Scientist: The target is CpaF, a Flp pilus assembly ATPase from an unclassified Microbacterium, possibly just one domain of it. The binder is a nanobody, numbered sequentially rather than by an antibody scheme.

Target sequence: MMMSVDVPDPDVDAGQVIVSLTVFSADPIDQLASFGTERAAGESEHRYSLGTITFDQPDWNARIDQLESALDTLLDFLDPLPEAVLHAEGTVVRIFMTLPRGAETISARLVRRLANLNVTLWIDT

Starting nanobody: DVQLVESGGGLVQPGGSLRLSCAYSGSIYRNMFMDWYRQAPGKERELVAGILLSSSLTADSTNYADSVKGRFTISRDSAKNTVYLQMNSLKPEDTAVYYCNARGVLNGKLRSYWGQGTQVTVSS

Predicted structure:
Amino acid sequence: MMMSVDVPDPDVDAGQVIVSLTVFSADPIDQLASFGTERAAGESEHRYSLGTITFDQPDWNARIDQLESALDTLLDFLDPLPEAVLHAEGTVVRIFMTLPRGAETISARLVRRLANLNVTLWIDT
Amino acid sequence: DVQLVESGGGLVQPGGSLRLSCAYSGSIYRNMFMDWYRQAPGKERELVAGILLSSSLTADSTNYADSVKGRFTISRDSAKNTVYLQMNSLKPEDTAVYYCNARGVLNGKLRSYWGQGTQVTVSS
Repeated sequence: MMMSVDVPDPDVDAGQVIVSLTVFSADPIDQLASFGTERAAGESEHRYSLGTITFDQPDWNARIDQLESALDTLLDFLDPLPEAVLHAEGTVVRIFMTLPRGAETISARLVRRLANLNVTLWIDT
Repeated sequence: DVQLVESGGGLVQPGGSLRLSCAYSGSIYRNMFMDWYRQAPGKERELVAGILLSSSLTADSTNYADSVKGRFTISRDSAKNTVYLQMNSLKPEDTAVYYCNARGVLNGKLRSYWGQGTQVTVSS
């Protein structure tokens, strides 16, 4: 269900972060067989949910550090996968992010790591 | 290897409570997701609740399916190597086999382990 955020409320929006890692592929990925999730009827795409991290940190400076740690933790799950799997035609490796309103920081190191692992970001504020 | 044993399922009236347990062995706590899934007859398996056991975060990360938020609570007791699912305000639609899942990078390899499941029946 999509959330609507019309008016900021510090108690509701104050620091919740949700990040999740999902792999989508045209063909089954044997290395991820036990991570598969439901497919809707008629979907040709396989979906593999590797993990979700949720935390609530209203302090922006501390949240930067916690977000970096959370992203690194999720990306560590990709390190054992063969590079050919991550870059295969028809495969999308994606982190979905729900972030508090306002600015967030993603370091140059993380941008490079995301690129090296062929990860895209989907960001919802 | 990681072994998972679920317990605590049973028959309960609507509005009642149950606590499921998932005992695990052989795991390394660096970065491990411990999840509860459920599968009702004729339905696909769905995530119910999850907890991340991580050395890189200051507190456990928990998450819940929308259908159970406010009613179910996942927790852990590290001294007993056990994850719990406290299920309150149970409804007939919560009837399912509940499975414990552990996944993470263990000894440099991506691993995922499932328990055998425990039946929860909420009977009007």

What is the site like?

Colleague: It includes target helix residues S34, F35, T73, D76 and F77, a strand from S49 to T54, and loop residue P80. All structures and binding effects here are computed, and none has been tested experimentally.

Scientist: Take S54A/R103L/G104D/L110F. In CDR2, S54 has no steady contact. In CDR3, R103 touches target F35 and hydrogen-bonds to the S49 backbone, G104 grazes target F77, and L110 rests on target F35, F77 and P80. Is this an improvement?

Colleague: No, a large predicted step backward, with no reliable pose. Losing the arginine's hydrogen bond or crowding position 110 might contribute, but the replacements can't be separated.

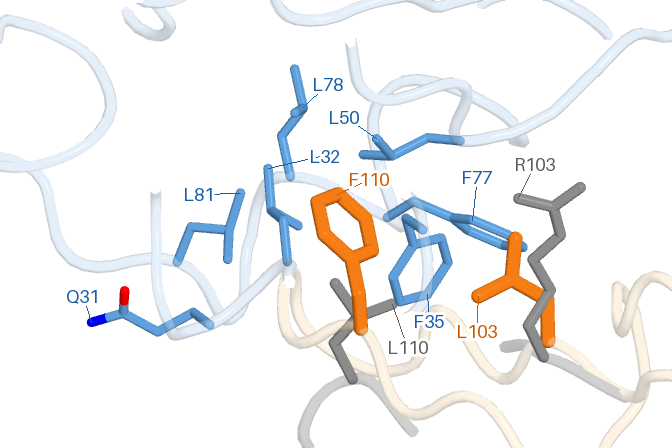
L110F and R103L overlaid on the earlier pose near target F35 and F77, with old side chains gray, new ones orange and target residues blue. These views use one predicted model apiece and draw its polar contacts as dashes; the text follows the consensus of the predictions, so the two can differ.

Scientist: Does G104M alone, at that glancing contact with target F77, make a weaker binder?

Colleague: It's predicted to be stronger, in fact, and becomes the current lead. Methionine still only grazes F77, and binder F33 loses target T52 and L74, so the contacts don't explain the gain.

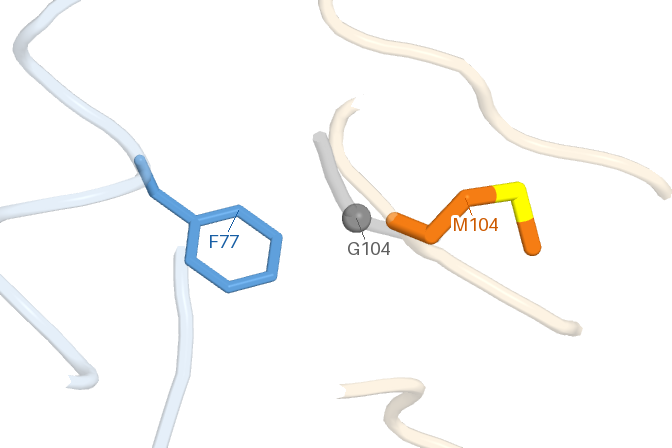
G104M beside target F77.

Scientist: In CDR1, F33 lies against target G51, I53 and F77. Binder L57 touches target S69, and V105 meets target F77 and P80. How would you classify binding with F33V/L57M/V105F?

Colleague: Sharply decreased in the prediction, without a dependable pose. Valine may underfill the ring's space, or phenylalanine overfill position 105.

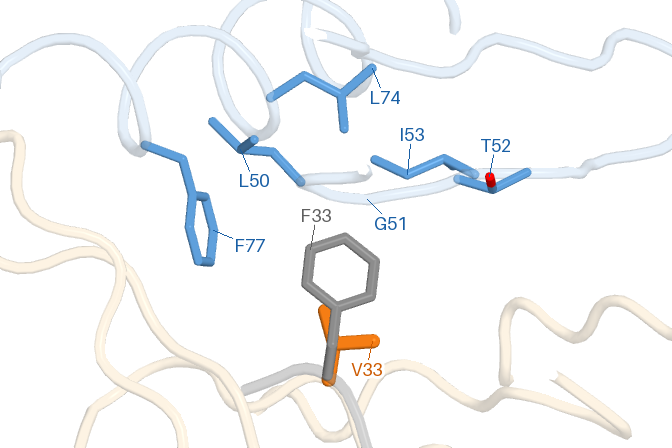
F33V overlaid on the earlier pose near target G51, I53 and F77.

Scientist: Binder N31 touches target T73, G108 skims target P80, and S112 meets target S34. Does N31Y/G108S/S112W strengthen or weaken the complex?

Colleague: It's predicted to weaken it greatly, and no convincing pose emerges. Two large aromatics replacing small polar residues may simply not fit.

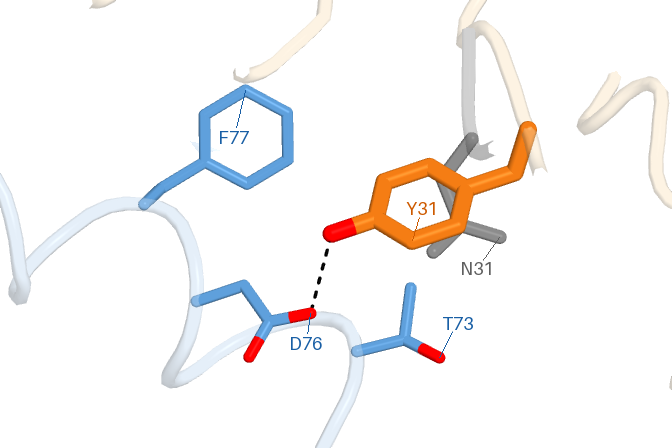
N31Y near target T73, D76 and F77.

Scientist: I'm curious whether F33M alone, replacing the ring against target G51, I53 and F77, holds the target more firmly.

Colleague: No, far less firmly in the model, with no trustworthy pose. Methionine is hydrophobic too, so the site probably needs phenylalanine's flat, rigid shape over side-chain-free G51.

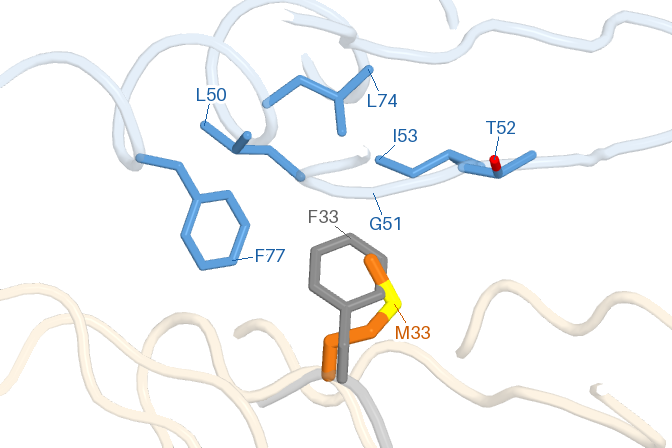
F33M near target G51, I53 and F77.

Scientist: Binder R30 barely reaches target D76, and G108 skims target P80. Does R30K/G108N improve on the current lead?

Colleague: Yes, a predicted improvement, and both carry forward. K30 forms a salt bridge with target D76, while N108 settles against target P80. Either could account for the gain.

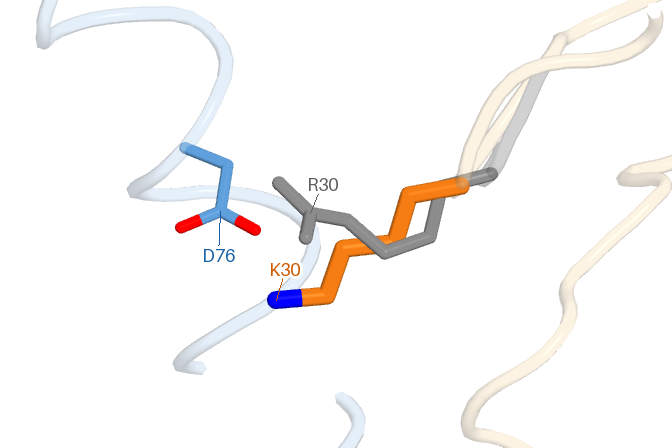
R30K beside target D76.

Scientist: F33Q/M104L/K109I replaces that central ring and two residues that brush target F77 and P80, respectively. Is it a weaker binder?

Colleague: Yes, much weaker by prediction, with no reliable pose. Polar glutamine seems ill suited to the hydrophobic patch, though it isn't tested alone.

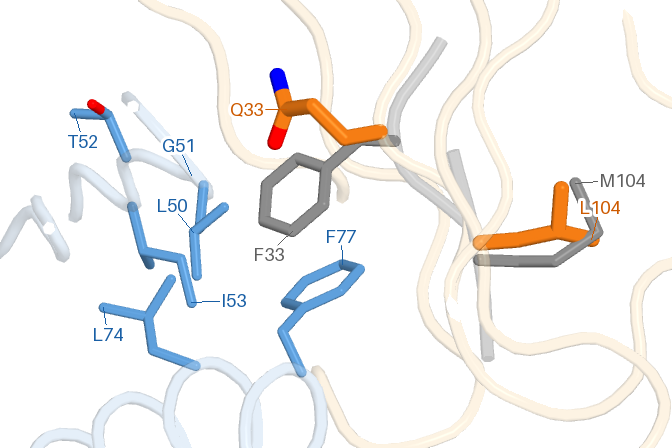
F33Q and M104L near target G51, I53 and F77.

Scientist: Binder S56 grazes target T73, L57 touches target I53 and S69, R103 contacts target F35 and the L50 backbone, and N108 rests on target P80. With S56R/L57H/R103K/N108D, is binding increased, decreased or unchanged?

Colleague: Greatly decreased, as modelled. R56 touches target D72 and T73 and pairs with D76, but sits near the like-charged target R113, and K30's salt bridge disappears. H57 and D108 barely make contact, and K103 keeps F35 without the hydrogen bond. The new charge pair apparently can't offset the losses.

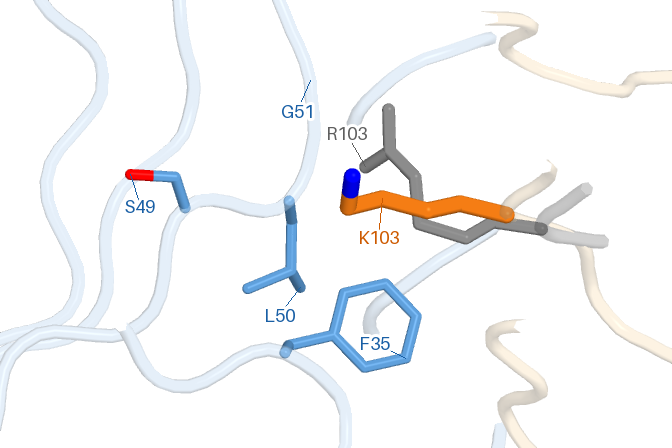
R103K near target F35, S49 and L50.

Scientist: F33Y/N108H adds a hydroxyl to the ring on target G51, I53 and F77, and replaces the asparagine on target P80. Does it strengthen or weaken the complex?

Colleague: It weakens it greatly, the prediction says. Y33 hydrogen-bonds to the target T52 backbone but loses I53, and H108 only skims P80. Binder N31 gains a hydrogen bond to target D76, while R103 loses its own. The added polar contacts may not repay the lost packing.

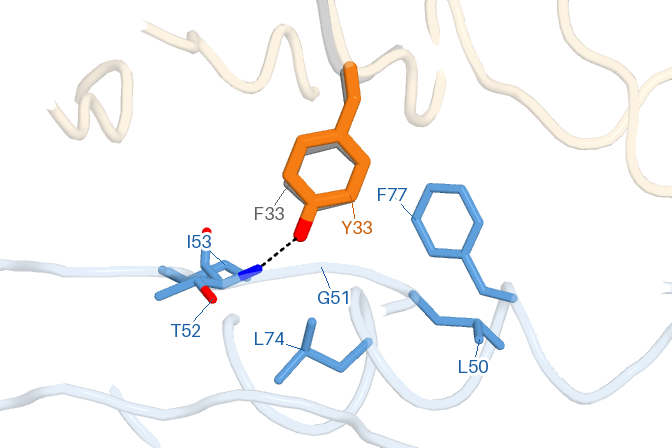
F33Y near target G51, T52, I53 and F77.

Scientist: Binder L110 now touches target F35, F77 and L81, and S112 meets target S34. Does L110I/S112R leave the target more firmly bound?

Colleague: No, it's predicted to bind less firmly. I110 trades target L81 for P80, and R112 adds target F35. Isoleucine's branching or arginine's bulk may fit poorly, but the contacts don't settle it.

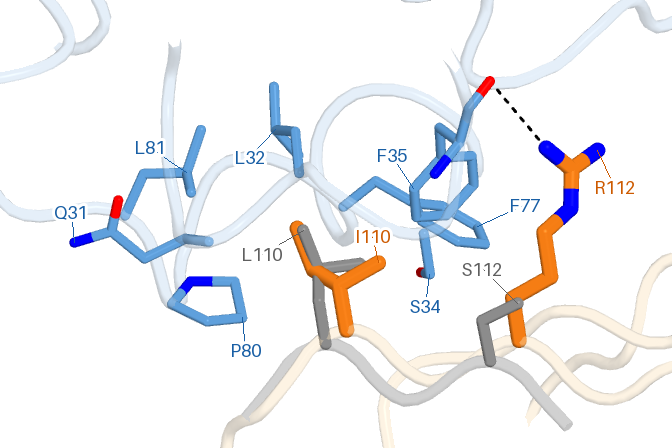
L110I and S112R near target S34, F35, F77 and P80.

Scientist: F33P/L110P replaces both hydrophobic residues that meet target F77 from positions 33 and 110. Is that an improvement?

Colleague: No, a large computed step backward, with no credible pose. Proline offers less reach and constrains the backbone, which could distort either loop.

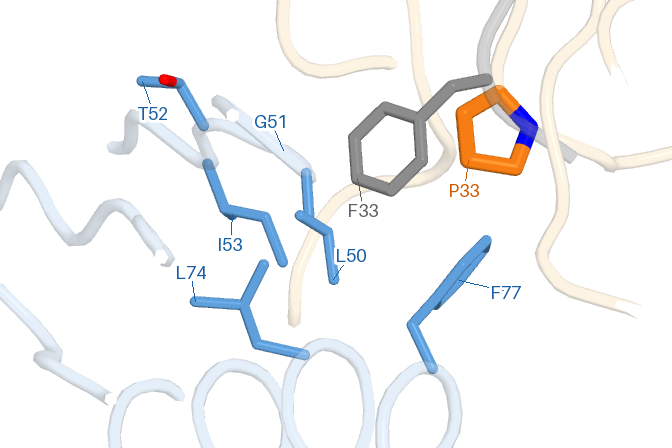
F33P overlaid on the earlier pose near target G51, I53 and F77.

Scientist: Binder F33 and L52 both touch target I53, and S112 touches target S34. Does F33Y/L52Y/S112E weaken the binder?

Colleague: Yes, it's expected to be much weaker, and no pose is dependable. Two tyrosines may crowd the target strand, and glutamate brings charge near hydrophobic target F35.

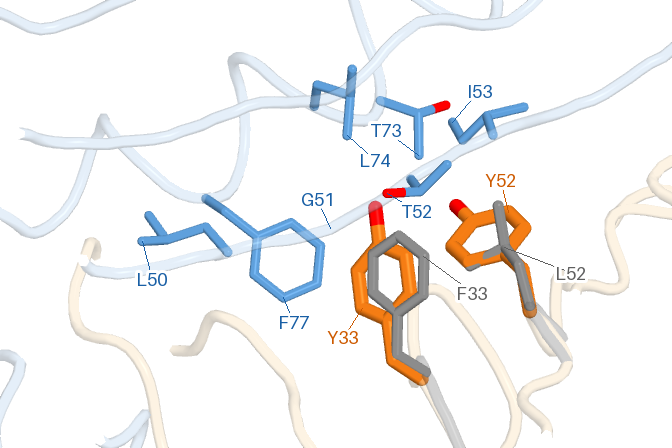
F33Y and L52Y overlaid on the earlier pose near target T52, I53 and F77.

Scientist: Binder K30 pairs with target D76, S56 grazes target T73, R103 contacts target F35 and the L50 backbone, and S112 meets target S34. How do you classify K30R/S56T/R103K/S112A?

Colleague: Predicted binding is increased, making this the current lead. The salt bridge goes and T56 has no steady contact, but K103 lies against target F35 and L50. A112 touches both target S34 and F35, and its backbone hydrogen-bonds to S34. Binder L110 swaps target L81 for L50. Smaller side chains may let CDR3 sit closer.

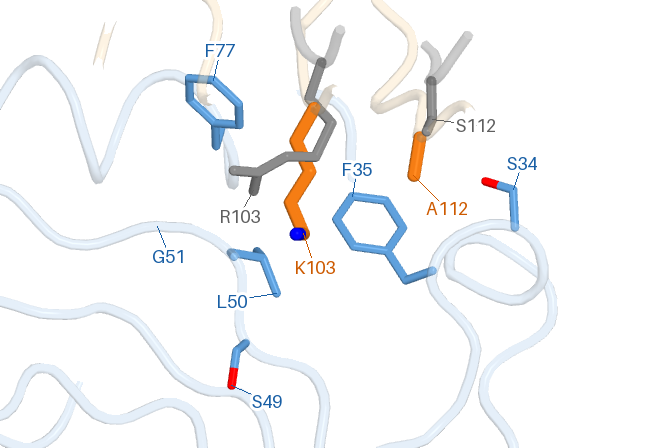
R103K and S112A near target S34, F35 and L50.

Scientist: Binder N31 now touches target T73 and F77, and F33 spans target G51, T52, I53, L74 and F77. Binder L52 meets target I53, and K103 target F35 and L50. Does N31I/F33V/L52N/K103L strengthen or weaken the complex?

Colleague: It weakens it severely in the model, leaving no reliable pose. Removing F33's broad contact is a plausible cause, though all four replacements could contribute.

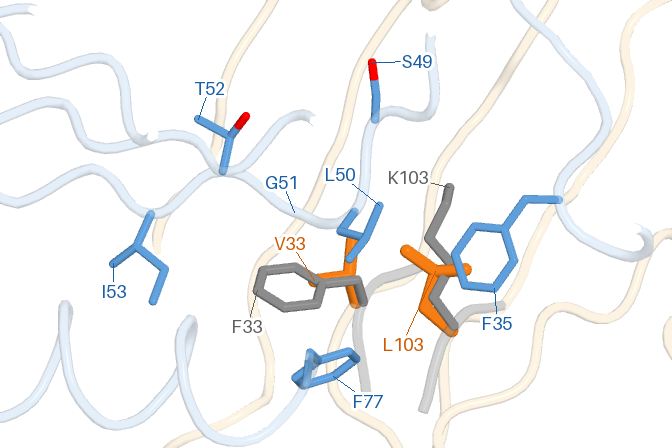
F33V and K103L overlaid on the earlier pose near target F35, L50, I53 and F77.

Scientist: I'm curious whether K103R alone, replacing the lysine on target F35 and L50, gives a firmer hold.

Colleague: No, a less firm one is predicted. Arginine regains its hydrogen bond to the target L50 backbone, but binder L110 shifts from target L50 to L81, and A112 loses its backbone hydrogen bond. Lysine's slimmer tip probably lets its neighbors seat better.

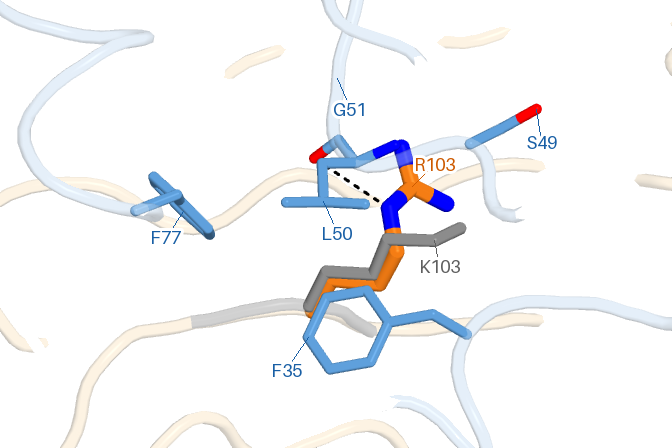
K103R near target F35, S49 and L50.

Scientist: K103R/M104G/R111Y/A112S replaces that lysine, the methionine grazing target F77, the arginine skimming target S34 and F35, and the alanine against both. Does it improve on the current lead?

Colleague: No, it's a predicted step backward. R103 and S112 hydrogen-bond to target L50 and S34, respectively, while G104 and Y111 remain marginal. Binder L110 loses target L32 and L50, and F33 loses target T52. The cost may again lie in neighboring packing.

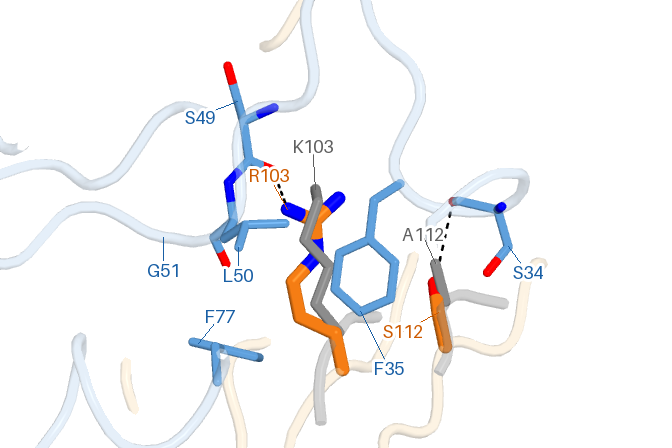
K103R and A112S near target S34, F35 and L50.

Scientist: Binder T56 has no steady contact, M104 grazes target F77, and R111 skims target S34 and F35. Does T56S/M104A/R111K make a weaker binder?

Colleague: No, the prediction is stronger, and it becomes the current lead. All three positions stay peripheral. Binder K103 adds target S49, but the contacts explain little else.

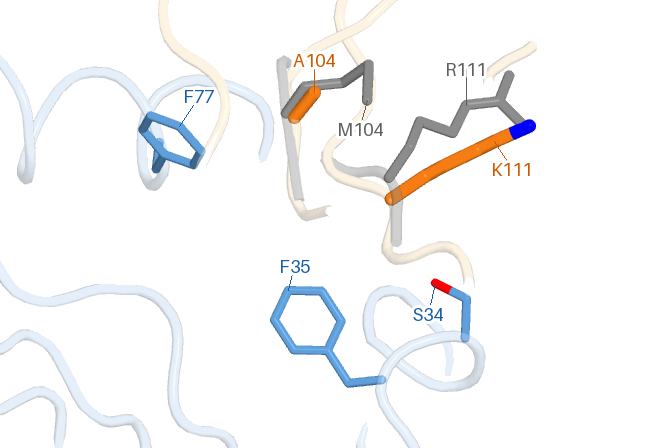
R111K and M104A near target S34, F35 and F77.

Scientist: Binder N31 touches target T73 and F77, K103 lies on target F35, S49 and L50, and A104 grazes target F77. With N31H/K103R/A104L, is binding increased, decreased or unchanged?

Colleague: Greatly decreased, by prediction. H31 hydrogen-bonds to target D76, R103 bonds to the target S49 and L50 backbone, and L104 still only grazes F77. Yet binder F33 loses target L74, N63 loses target T52, and L110 loses target L32. The hydrogen bonds seem to come at the expense of fit.

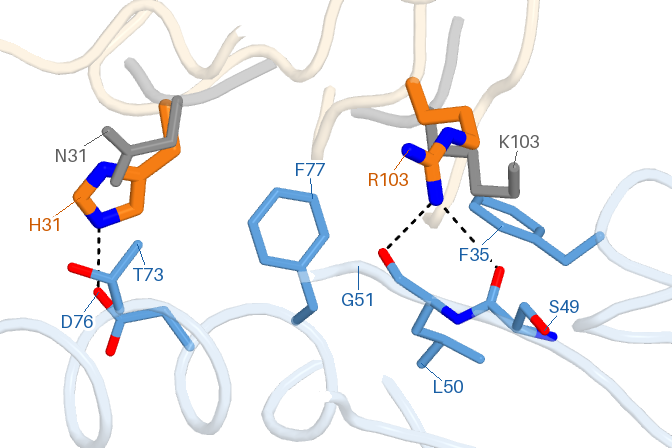
K103R and N31H near target F35, L50, T73 and D76.

Scientist: Which design is best overall?

Colleague: The one produced by T56S/M104A/R111K. It differs from the start by R103K/G104A/G108N/R111K/S112A and is predicted to bind far better, with a confidently modelled interface.

Final nanobody: DVQLVESGGGLVQPGGSLRLSCAYSGSIYRNMFMDWYRQAPGKERELVAGILLSSSLTADSTNYADSVKGRFTISRDSAKNTVYLQMNSLKPEDTAVYYCNAKAVLNNKLKAYWGQGTQVTVSS

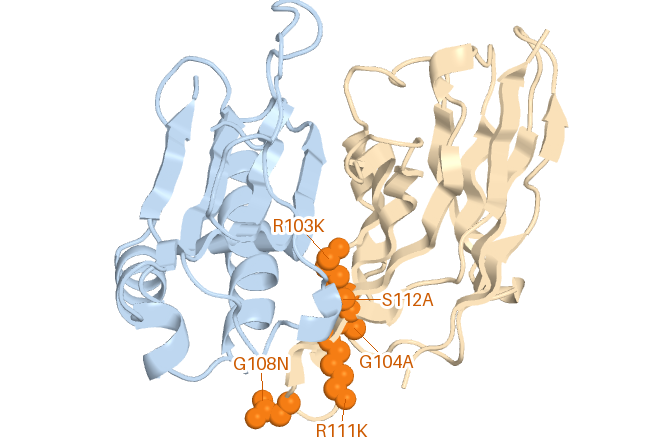
The final complex, with the target pale blue, the binder pale orange and side chains that differ from the start as orange spheres.

Scientist: So what does this target want from a binder?

Colleague: The predictions favor phenylalanine at binder position 33, bridging the target strand and F77, and leucine at 110, against target L32, F35, L50 and F77. They prefer lysine to arginine at 103, and the best design has a small alanine at 112, close to target S34. Binder N31, L52 and V105 supply surrounding contacts, while framework S61 and W114 hydrogen-bond to the target backbone at T54 and S34.

They argue against replacing F33 and, less certainly because those replacements come in groups, against bulky or charged residues at 112. Extra hydrogen bonds or salt bridges appear not to pay when they disturb the hydrophobic packing.